Designing a minibinder against a Bacillus DUF4288 domain-containing protein

Target sequence: MRQLYSAKLLFESISSPSNMPDKIFEERIILVRAKNHRKVKDIVKKSFPEETFENAAGGQTTIKLVAILDVFELVDHLDQESLHLIEV

Starting binder: MLINLDFEAYDDDGGDGAADIARLILKDDDDNVLAEVEINIKNKAKFSLKIKGDIVQLSMIKSEEGKTTTDEDFYKITKFLLAALKLQ

Predicted structure:
């Protein structure tokens, strides 16, 4: 039986041309349905592959998931109609 | 029903200092408040709410130091996202 989880994810963005040598960070908080904590990590890694795209400056930006900072299960109550929350 | 994300940023003591608080608000098309949350931020960040099918994600882009949300704010945001999911 799958449970509803909340996951806090950390992404890094690195751009060229690199007039900003430090990494830019993005935090994402998502709801995901999974069988257990380990499956949450598997689903997240599959759902957020590294992306590279052309930026407005004509260079490239790479966004990559670098950490799953926290995961917890929502156990207080679950809406059974929410079973289609997760695409992975 | 369409769900709209608004946010406000303000200094908790009302001064001209950097914003300390973000208030995230879900509204319907008639401006009725459906859910809201206040979280602590140290730096102004760009917020994006993504709702696609049953997937709800809040993204917070931060350009400084890689600070992440506290456990308290993580829990508050989780409740906010759950509310957004149930309104779909």
């Amino acid at each position: 039986m799958r449970q509803l989880y909340s996951a806090k994810l950390l992404f890094e963005s690195i751009s060229s041309p690199s007039n900003m040598p430090d990494k830019i960070f993005e935090e994402r908080i998502i709801l995901v349905r999974a069988k257990n904590h380990r499956k949450v990590k598997d689903i997240v890694k599959k759902s957020f592959p590294e992306e590279t795209f052309e930026n407005a400056a004509g260079g490239q930006t790479t966004i990559k998931l670098v950490a799953i900072l926290d995961v917890f299960e929502l156990v207080d109550h679950l809406d059974q109609e929410s079973l289609h929350l997760i695409e992975v | 029903m369409l769900i709209n994300l608004d946010f406000e940023a303000y200094d908790d003591d009302g001064g001209d200092g950097a914003a300390d608080i973000a208030r995230l608000i879900l509204k319907d098309d008639d401006d009725n408040v459906l859910a809201e949350v206040e979280i602590n931020i140290k730096n102004k960040a760009k917020f994006s709410l993504k709702i696609k099918g049953d997937i709800v994600q809040l993204s917070m882009i931060k350009s400084e130091e890689g600070k992440t949300t506290t456990d308290e704010d993580f829990y508050k945001i989780t409740k906010f996202l759950l509310a957004a999911l149930k309104l779909q």

The site is an exposed target strand, Phe25 to Leu31, and the neighboring surface around Ser6, Lys8, Asp70 and Phe72. The binder pairs its strand 5 (including residues 56 to 62) with that strand and lays its helix (including residues 71 to 85) alongside. All structures and outcomes here come from computer models of the complex, not from measurements. Each round makes substitutions in the parent, the best binder so far.

Round 1. Is the variant with p.Asp54Leu, p.Asp71Tyr, p.Phe74Leu and p.Lys86Ala worse at binding than the parent? Result: Yes, it is predicted to be far worse. No reliable complex emerges. The parent's Phe74 lies against target Ser6, Ala7, Lys8, Ile29, Asp70 and Phe72, a patch the smaller leucine may struggle to cover.

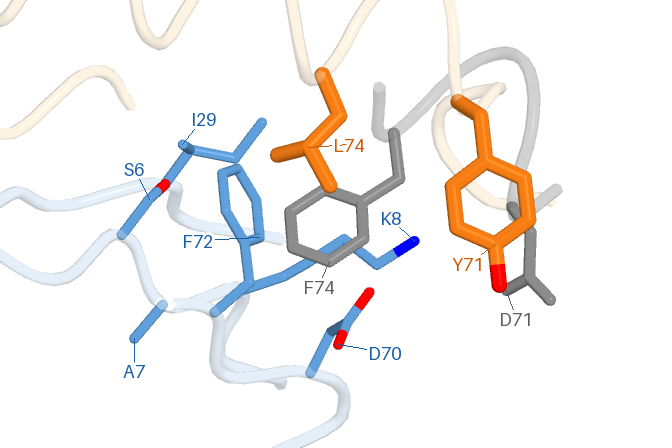
The substitutions p.Phe74Leu and p.Asp71Tyr near target Ser6, Asp70 and Phe72, with old side chains gray, new ones orange and target residues blue. The close-ups each come from a single predicted structure, whose polar contacts are dashed; some don't hold up in repeat predictions, and the text doesn't count them.

Round 2. Will the target be bound less tightly after p.Ile55Leu, p.Ser59Thr, p.Ser63Glu and p.Phe74Tyr? Result: No, about equally tightly by prediction, so the parent stays. Tyr74 keeps the ring's packing and adds hydrogen bonds to the target backbone. Thr59 loses serine's hydrogen bond to target Glu26, which may offset that gain.

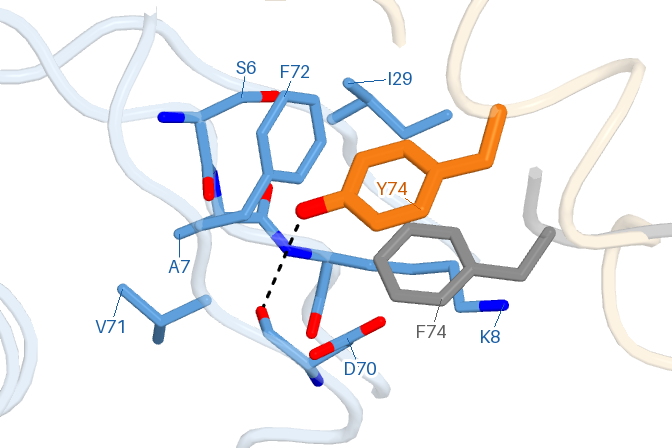
A close-up of p.Phe74Tyr with target Ser6, Ala7, Lys8 and Asp70.

Round 3. What happens to binding when the binder carries p.Asp54Glu, p.Lys67Glu, p.Phe74Met and p.Leu85Phe? Result: Predicted binding stays level, and none is kept. Flexible Met74 reaches the same target residues as phenylalanine. Glu54 gains a salt bridge to target Arg2, while Phe85 only grazes target Leu31, against which leucine packed.

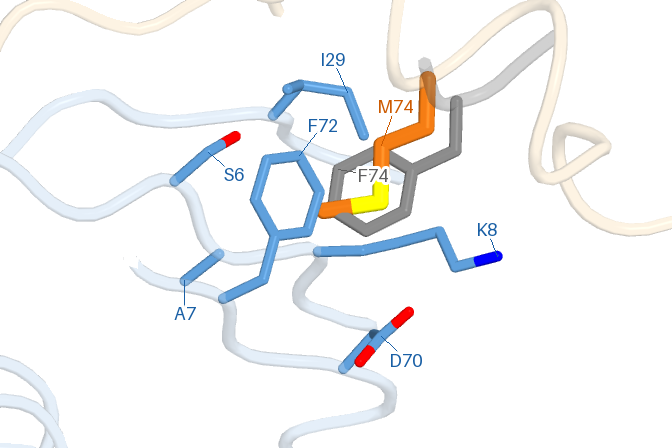
Here p.Phe74Met appears with target Lys8, Ile29 and Phe72.

Round 4. Do p.Val56Pro, p.Met60His, p.Thr78Val and p.Leu81Val make a stronger binder, a weaker one, or no change? Result: A much weaker binder is predicted. Its placement is uncertain, so explanations are tentative. Proline lacks the backbone NH for Val56's pairing with target Leu31, and valine lacks the hydroxyl that Thr78 offers target Ser6.

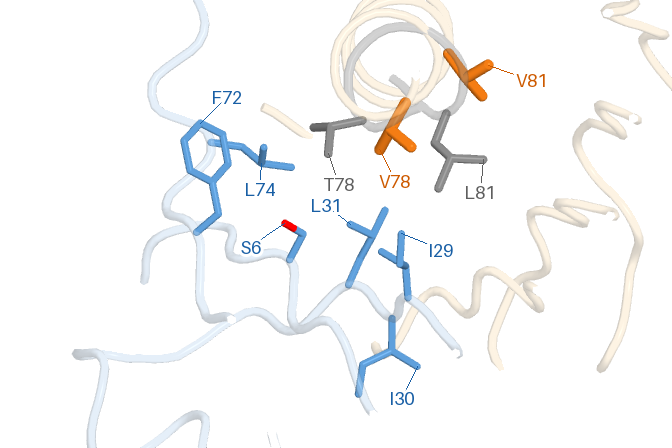
The substitutions p.Thr78Val and p.Leu81Val beside target Ser6, Ile29 and Leu31.

Round 5. What is the binding consequence of p.Lys62Thr, p.Glu65Lys, p.Phe74Leu and p.Leu85Glu? Result: Reduced binding in the model. Leu74 holds on to target Ile29 and Phe72 but loses Ser6, Ala7, Lys8 and Asp70. Glu85 trades nonpolar packing on target Leu31 for a salt bridge to Arg33, apparently too little compensation.

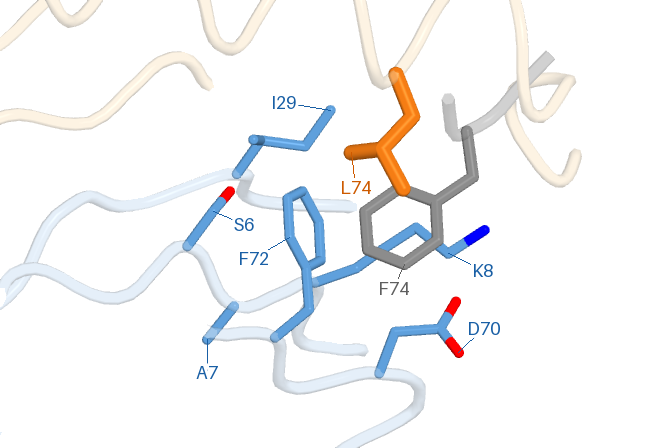
A close-up of p.Phe74Leu with target Ser6, Lys8, Ile29 and Phe72.

Round 6. If built, would a variant with p.Ile41Val, p.Met60Ile, p.Gly66Pro and p.Lys79Gln beat the parent? Result: Probably not; they are predicted to be even, and the parent stays. Ile60 keeps the backbone pairing with target Glu27 but loses methionine's reach to Ile29. Pro66 gains packing against target Phe25, while binder residues 41 and 79 make no lasting contact.

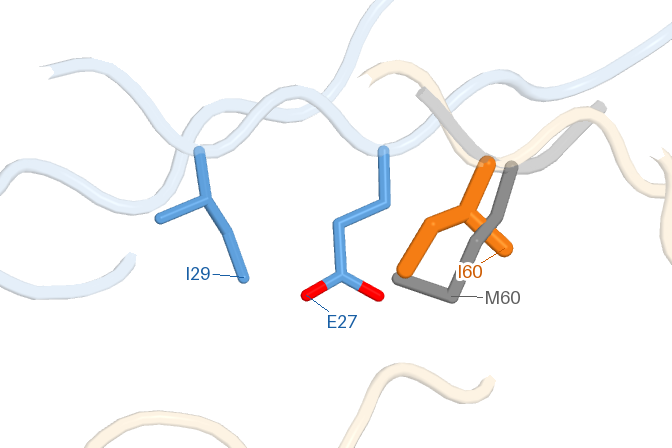
Here p.Met60Ile appears with target Glu27 and Ile29.

Round 7. Is the variant with p.Leu58Pro, p.Lys62Tyr, p.Ser63His and p.Thr69Ser a worse binder than the parent? Result: Yes, it is predicted to be worse. Pro58 loses the backbone bond to target Ile29, and binder Val56 loses its bond to Leu31, suggesting that the strands peel apart. In the loop, Ser69 keeps threonine's hydrogen bonds but not its packing against target Glu27.

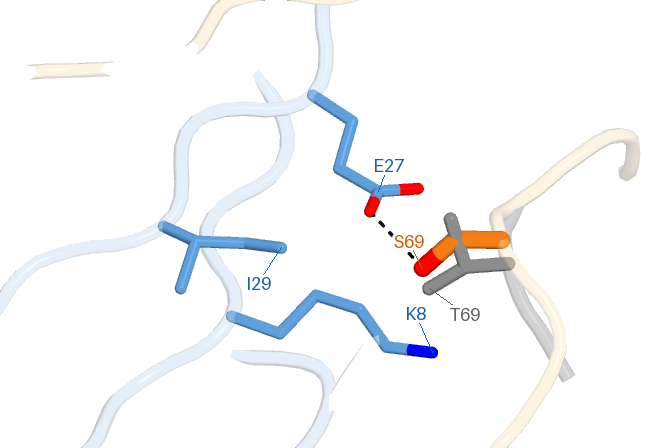
The substitution p.Thr69Ser beside target Lys8, Glu27 and Ile29.

Round 8. Will the target be bound less tightly after p.Asp54Ile, p.Val56Thr, p.Leu58Val and p.Phe74Gln? Result: Yes, less tightly according to the model. Gln74 hydrogen-bonds to target Ser6 but covers less of the patch than phenylalanine. Val58 stays paired with target Ile29, whereas Thr56 loses the backbone bond to Leu31. Both losses plausibly contribute.

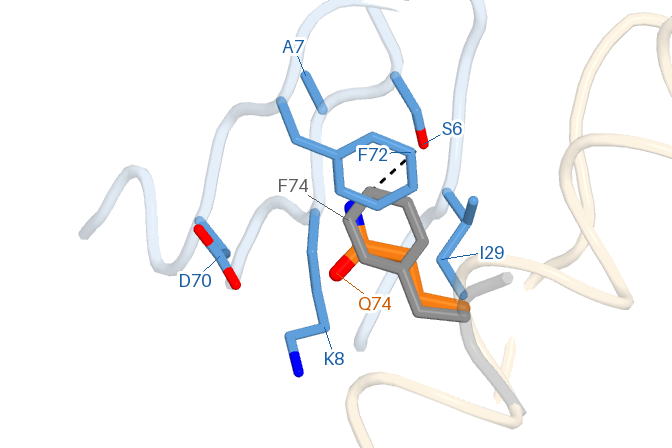
A close-up of p.Phe74Gln with target Ser6, Ile29 and Phe72, the old binder laid onto the new pose.

Round 9. What happens to binding with p.Asp54Arg, p.Ser63Thr, p.Asp71Gln and p.Leu81Tyr? Result: Predicted binding deteriorates sharply. The model finds no dependable arrangement, although Gln71 removes a negative charge near target Asp70. Tyrosine may be too bulky where Leu81 meets target Ile29 and Leu31.

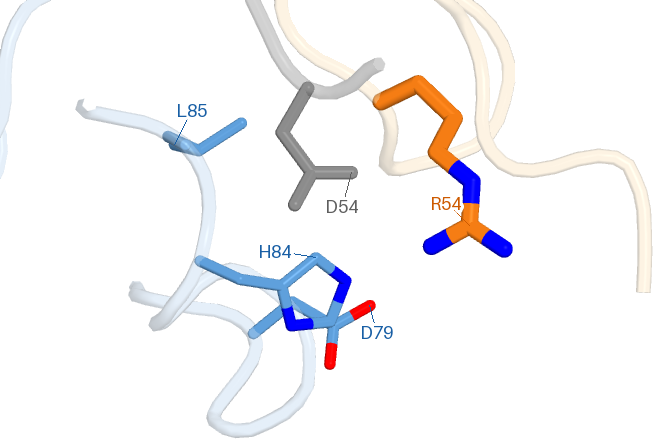
Here p.Asp54Arg appears with target Asp79, His84 and Leu85, the variant laid onto the earlier design's pose.

Round 10. Do p.Val33Lys, p.Lys62Met, p.Gly66Thr and p.Phe74Tyr make a stronger binder, a weaker one, or no change? Result: A stronger binder is predicted, and it becomes the parent. Met62 keeps the backbone bond to target Phe25 and adds packing against Leu10, Phe25, Glu26 and Glu27. Tyr74's hydroxyl allows hydrogen bonds to the backbone of target Ser6 and Lys8. Lys33 and Thr66 make no lasting contact. Tyrosine brought no net gain in round 2, so the credit may be shared.

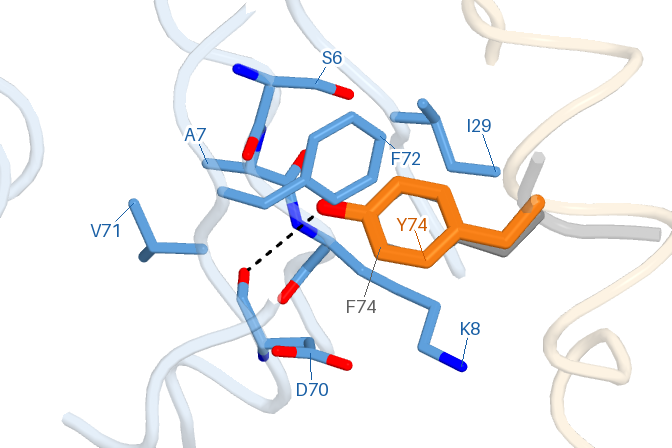
The substitution p.Phe74Tyr beside target Ser6, Lys8, Ile29 and Phe72.

Round 11. What is the binding consequence of p.Ser59Arg, p.Asp71Ala, p.Ile77Ala and p.Leu81Gln? Result: Greatly reduced predicted binding. No trustworthy pose is found. Ala77 shrinks and Gln81 makes polar the helix face that covers target Ile29, a likely cost. Arg59 also replaces the serine that hydrogen-bonds to target Glu26.

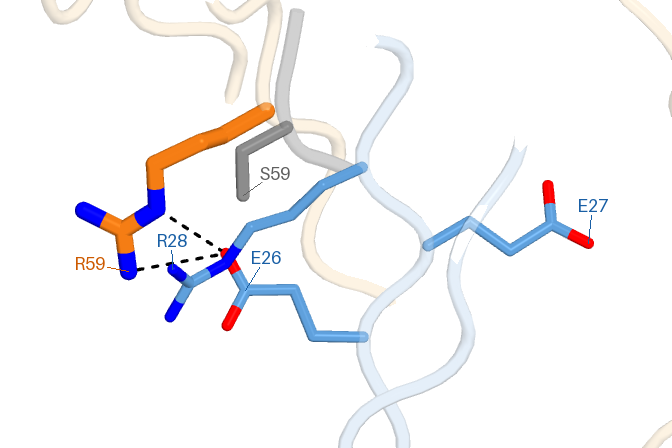
A close-up of p.Ser59Arg with target Glu26, Glu27 and Arg28.

Round 12. If built, would a variant with p.Ile55Val, p.Gln57Thr, p.Leu58Tyr and p.Tyr75Asn beat the parent? Result: Probably not; it is predicted to fall short. Thr57 preserves glutamine's contacts, and Tyr58 adds packing on target Ile29. However, binder Val56 loses its bond to target Leu31, Val55 leaves Ile30, and binder Met60 loses its packing, perhaps because the larger ring displaces the strand.

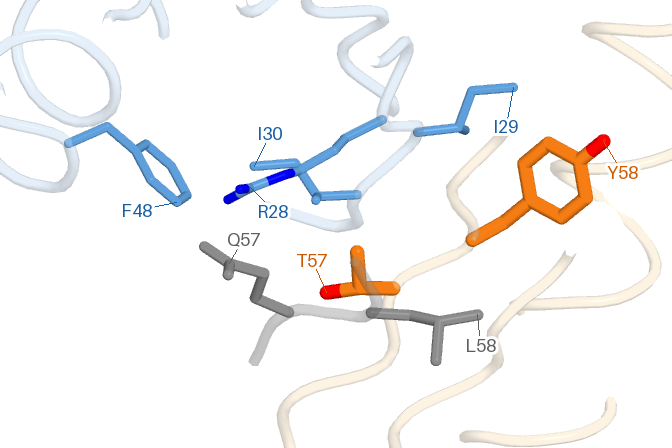
Here p.Gln57Thr and p.Leu58Tyr appear with target Arg28, Ile29, Ile30 and Phe48.

Round 13. Is the variant with p.Glu65Asn, p.Tyr74Leu, p.Ile77His and p.Leu81Phe a worse binder than the parent? Result: Yes, far worse by prediction. The complex cannot be modeled reliably. Leucine lacks Tyr74's ring and hydroxyl, and the rings at binder positions 77 and 81 may fit poorly over target Ile29.

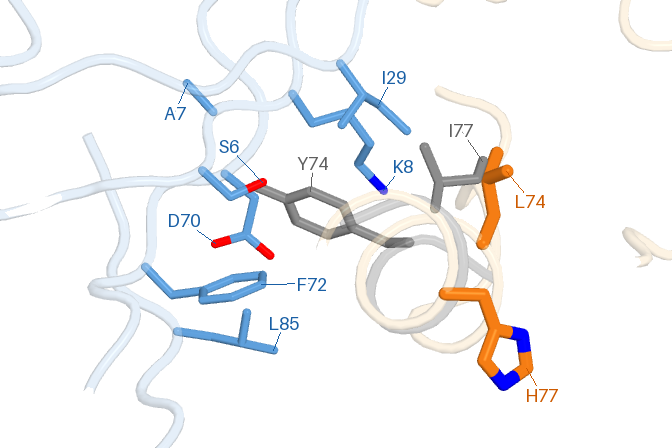
The substitutions p.Tyr74Leu and p.Ile77His near target Ser6, Ile29 and Phe72, the variant laid onto the earlier design's pose.

Round 14. Will the target be bound less tightly after p.Lys33Val, p.Met60Leu, p.Met62Lys and p.Tyr74Trp? Result: Yes, less tightly in the model. Lys62 forms a salt bridge with target Glu27 but gives up methionine's packing, and Leu60 keeps only its backbone bond. Trp74 packs broadly and hydrogen-bonds to target Ser6, yet lacks tyrosine's bonds to the backbone.

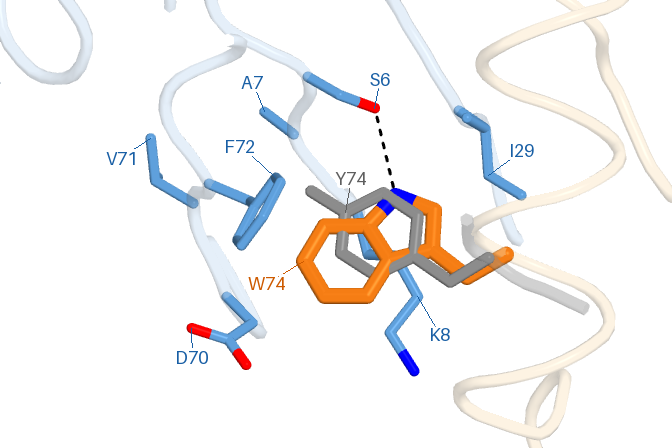
A close-up of p.Tyr74Trp with target Ser6, Lys8, Val71 and Phe72.

Round 15. What happens to binding with p.Ser59Ala, p.Met60Gln, p.Glu65Thr and p.Leu85Pro? Result: Predicted binding deteriorates greatly. With no convincing pose, the cause is uncertain. Alanine cannot make Ser59's hydrogen bond to target Glu26, and proline may distort the helix where Leu85 meets target Leu4 and Leu31.

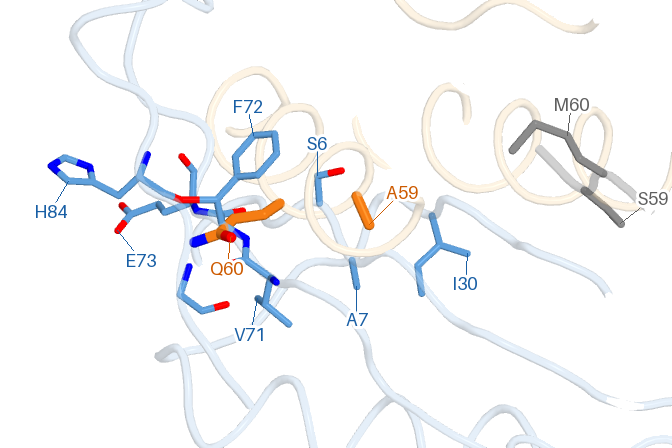
Here p.Met60Gln and p.Ser59Ala appear with target Ser6, Ile30 and Phe72, the variant laid onto the earlier design's pose.

Round 16. Do p.Leu58Val, p.Glu65Asp, p.Thr69Met and p.Tyr74Met make a stronger binder, a weaker one, or no change? Result: A much weaker binder is predicted. Met74 preserves packing but loses tyrosine's hydrogen bonds, and Met69 loses threonine's side-chain bond to target Glu27. The shorter Asp65 no longer reaches target Leu10 or Phe25. These losses probably add up.

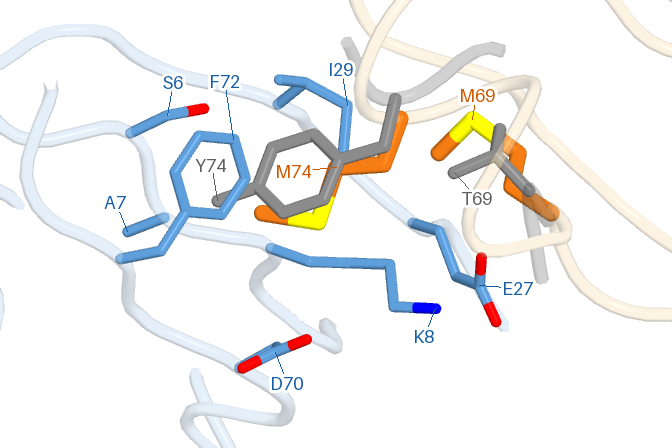
The substitutions p.Tyr74Met and p.Thr69Met beside target Ser6, Lys8 and Glu27.

Round 17. What is the binding consequence of p.Thr68Arg, p.Thr69His, p.Thr78Phe and p.Leu81Met? Result: Sharply reduced predicted binding. The binder has no well-defined position. Larger side chains replace the threonines that sit against target Glu27 and Ser6, plausibly crowding the interface and disrupting its hydrogen bonds.

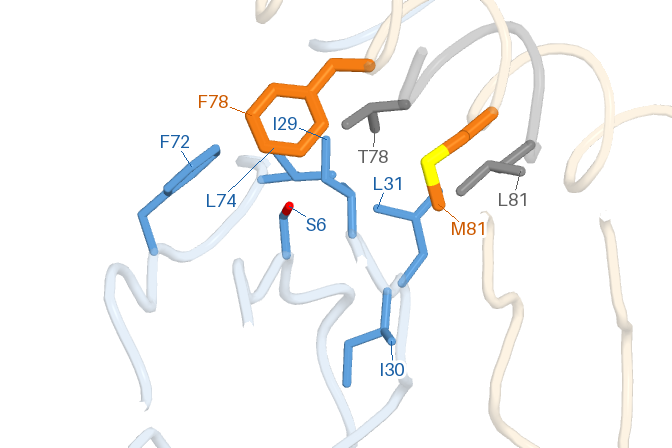
A close-up of p.Thr78Phe and p.Leu81Met with target Ser6, Leu31 and Phe72.

Round 18. If built, would a variant with p.Asp30Asn, p.Met60Ile, p.Glu65Thr and p.Tyr74Ile beat the parent? Result: Probably not; it is predicted to fall far short. Ile74 retains only target Lys8 and Phe72, without hydrogen bonds. Ile60 loses its packing, Thr65 loses target Leu10, and binder Met62 detaches from target Phe25, suggesting that helix and strand both loosen.

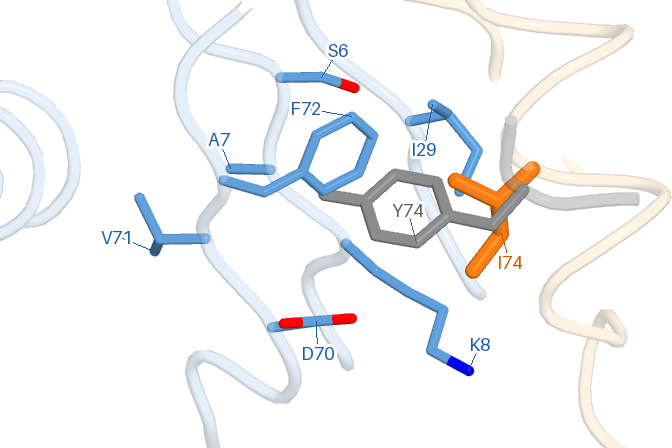
Here p.Tyr74Ile appears with target Ser6, Lys8 and Phe72.

Round 19. Is the variant with p.Met62Leu, p.Lys79Gln, p.Phe80Leu and p.Leu82His a worse binder than the parent? Result: No, it is predicted to be better, and all are kept. Leu62 touches less than methionine but still pairs with target Phe25 and packs on Phe25 and Glu27. Gln79 hydrogen-bonds to the backbone of target Asp79 and, with Leu80, packs against target Leu83. His82 keeps target Leu74 and exchanges Leu31 for Leu78. The gain may come from engaging this target loop, though p.Lys79Gln made no such contact in round 6.

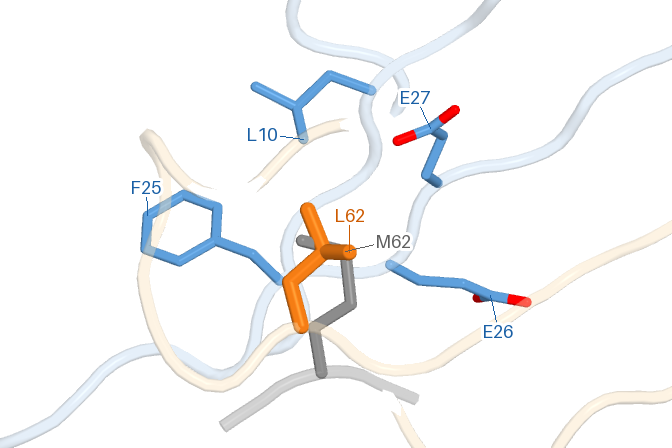
The substitution p.Met62Leu beside target Leu10, Phe25, Glu26 and Glu27.

The best design combines rounds 10 and 19 and is predicted to bind far better than the start, with a confidently modeled interface.

Final binder: MLINLDFEAYDDDGGDGAADIARLILKDDDDNKLAEVEINIKNKAKFSLKIKGDIVQLSMILSEETKTTTDEDYYKITQLLHAALKLQ

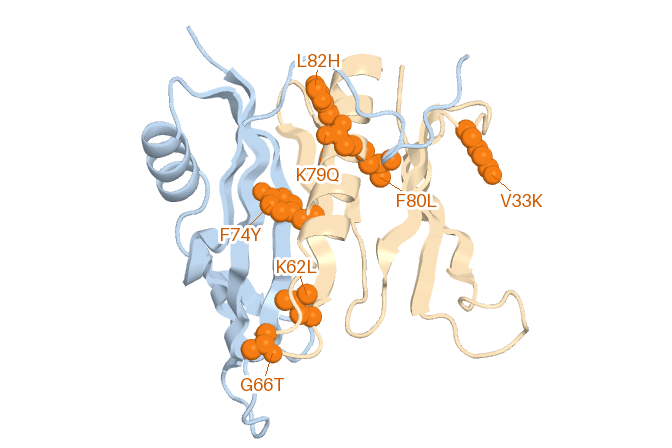
The whole final complex, with the target pale blue, the binder pale orange and side chains that differ from the start as orange spheres.

What does this target want from a binder? The predictions favor unbroken backbone pairing of binder positions 56, 58, 60 and 62 with target Leu31, Ile29, Glu27 and Phe25, with methionine or leucine at 62. They favor tyrosine at binder position 74, combining broad packing with hydrogen bonds to the backbone of target Ser6 and Lys8. The best design retains small hydroxyl side chains at 59, 69 and 78 for target Glu26, Glu27 and Ser6, and nonpolar Ile77, Leu81 and Leu85 over target Ile29 and Leu31. Its Gln79, Leu80 and His82 reach the target loop from Leu74 to Leu83, while binder Leu34 and Glu36 pair with the backbone of target Ile86 and His84.

The predictions argue against proline in the pairing strand, leucine or isoleucine at binder position 74, trading packing for salt bridges, and replacing binder Leu81, since every variant that does so lacks a reliable pose. Because substitutions always come in groups, these preferences remain inferences.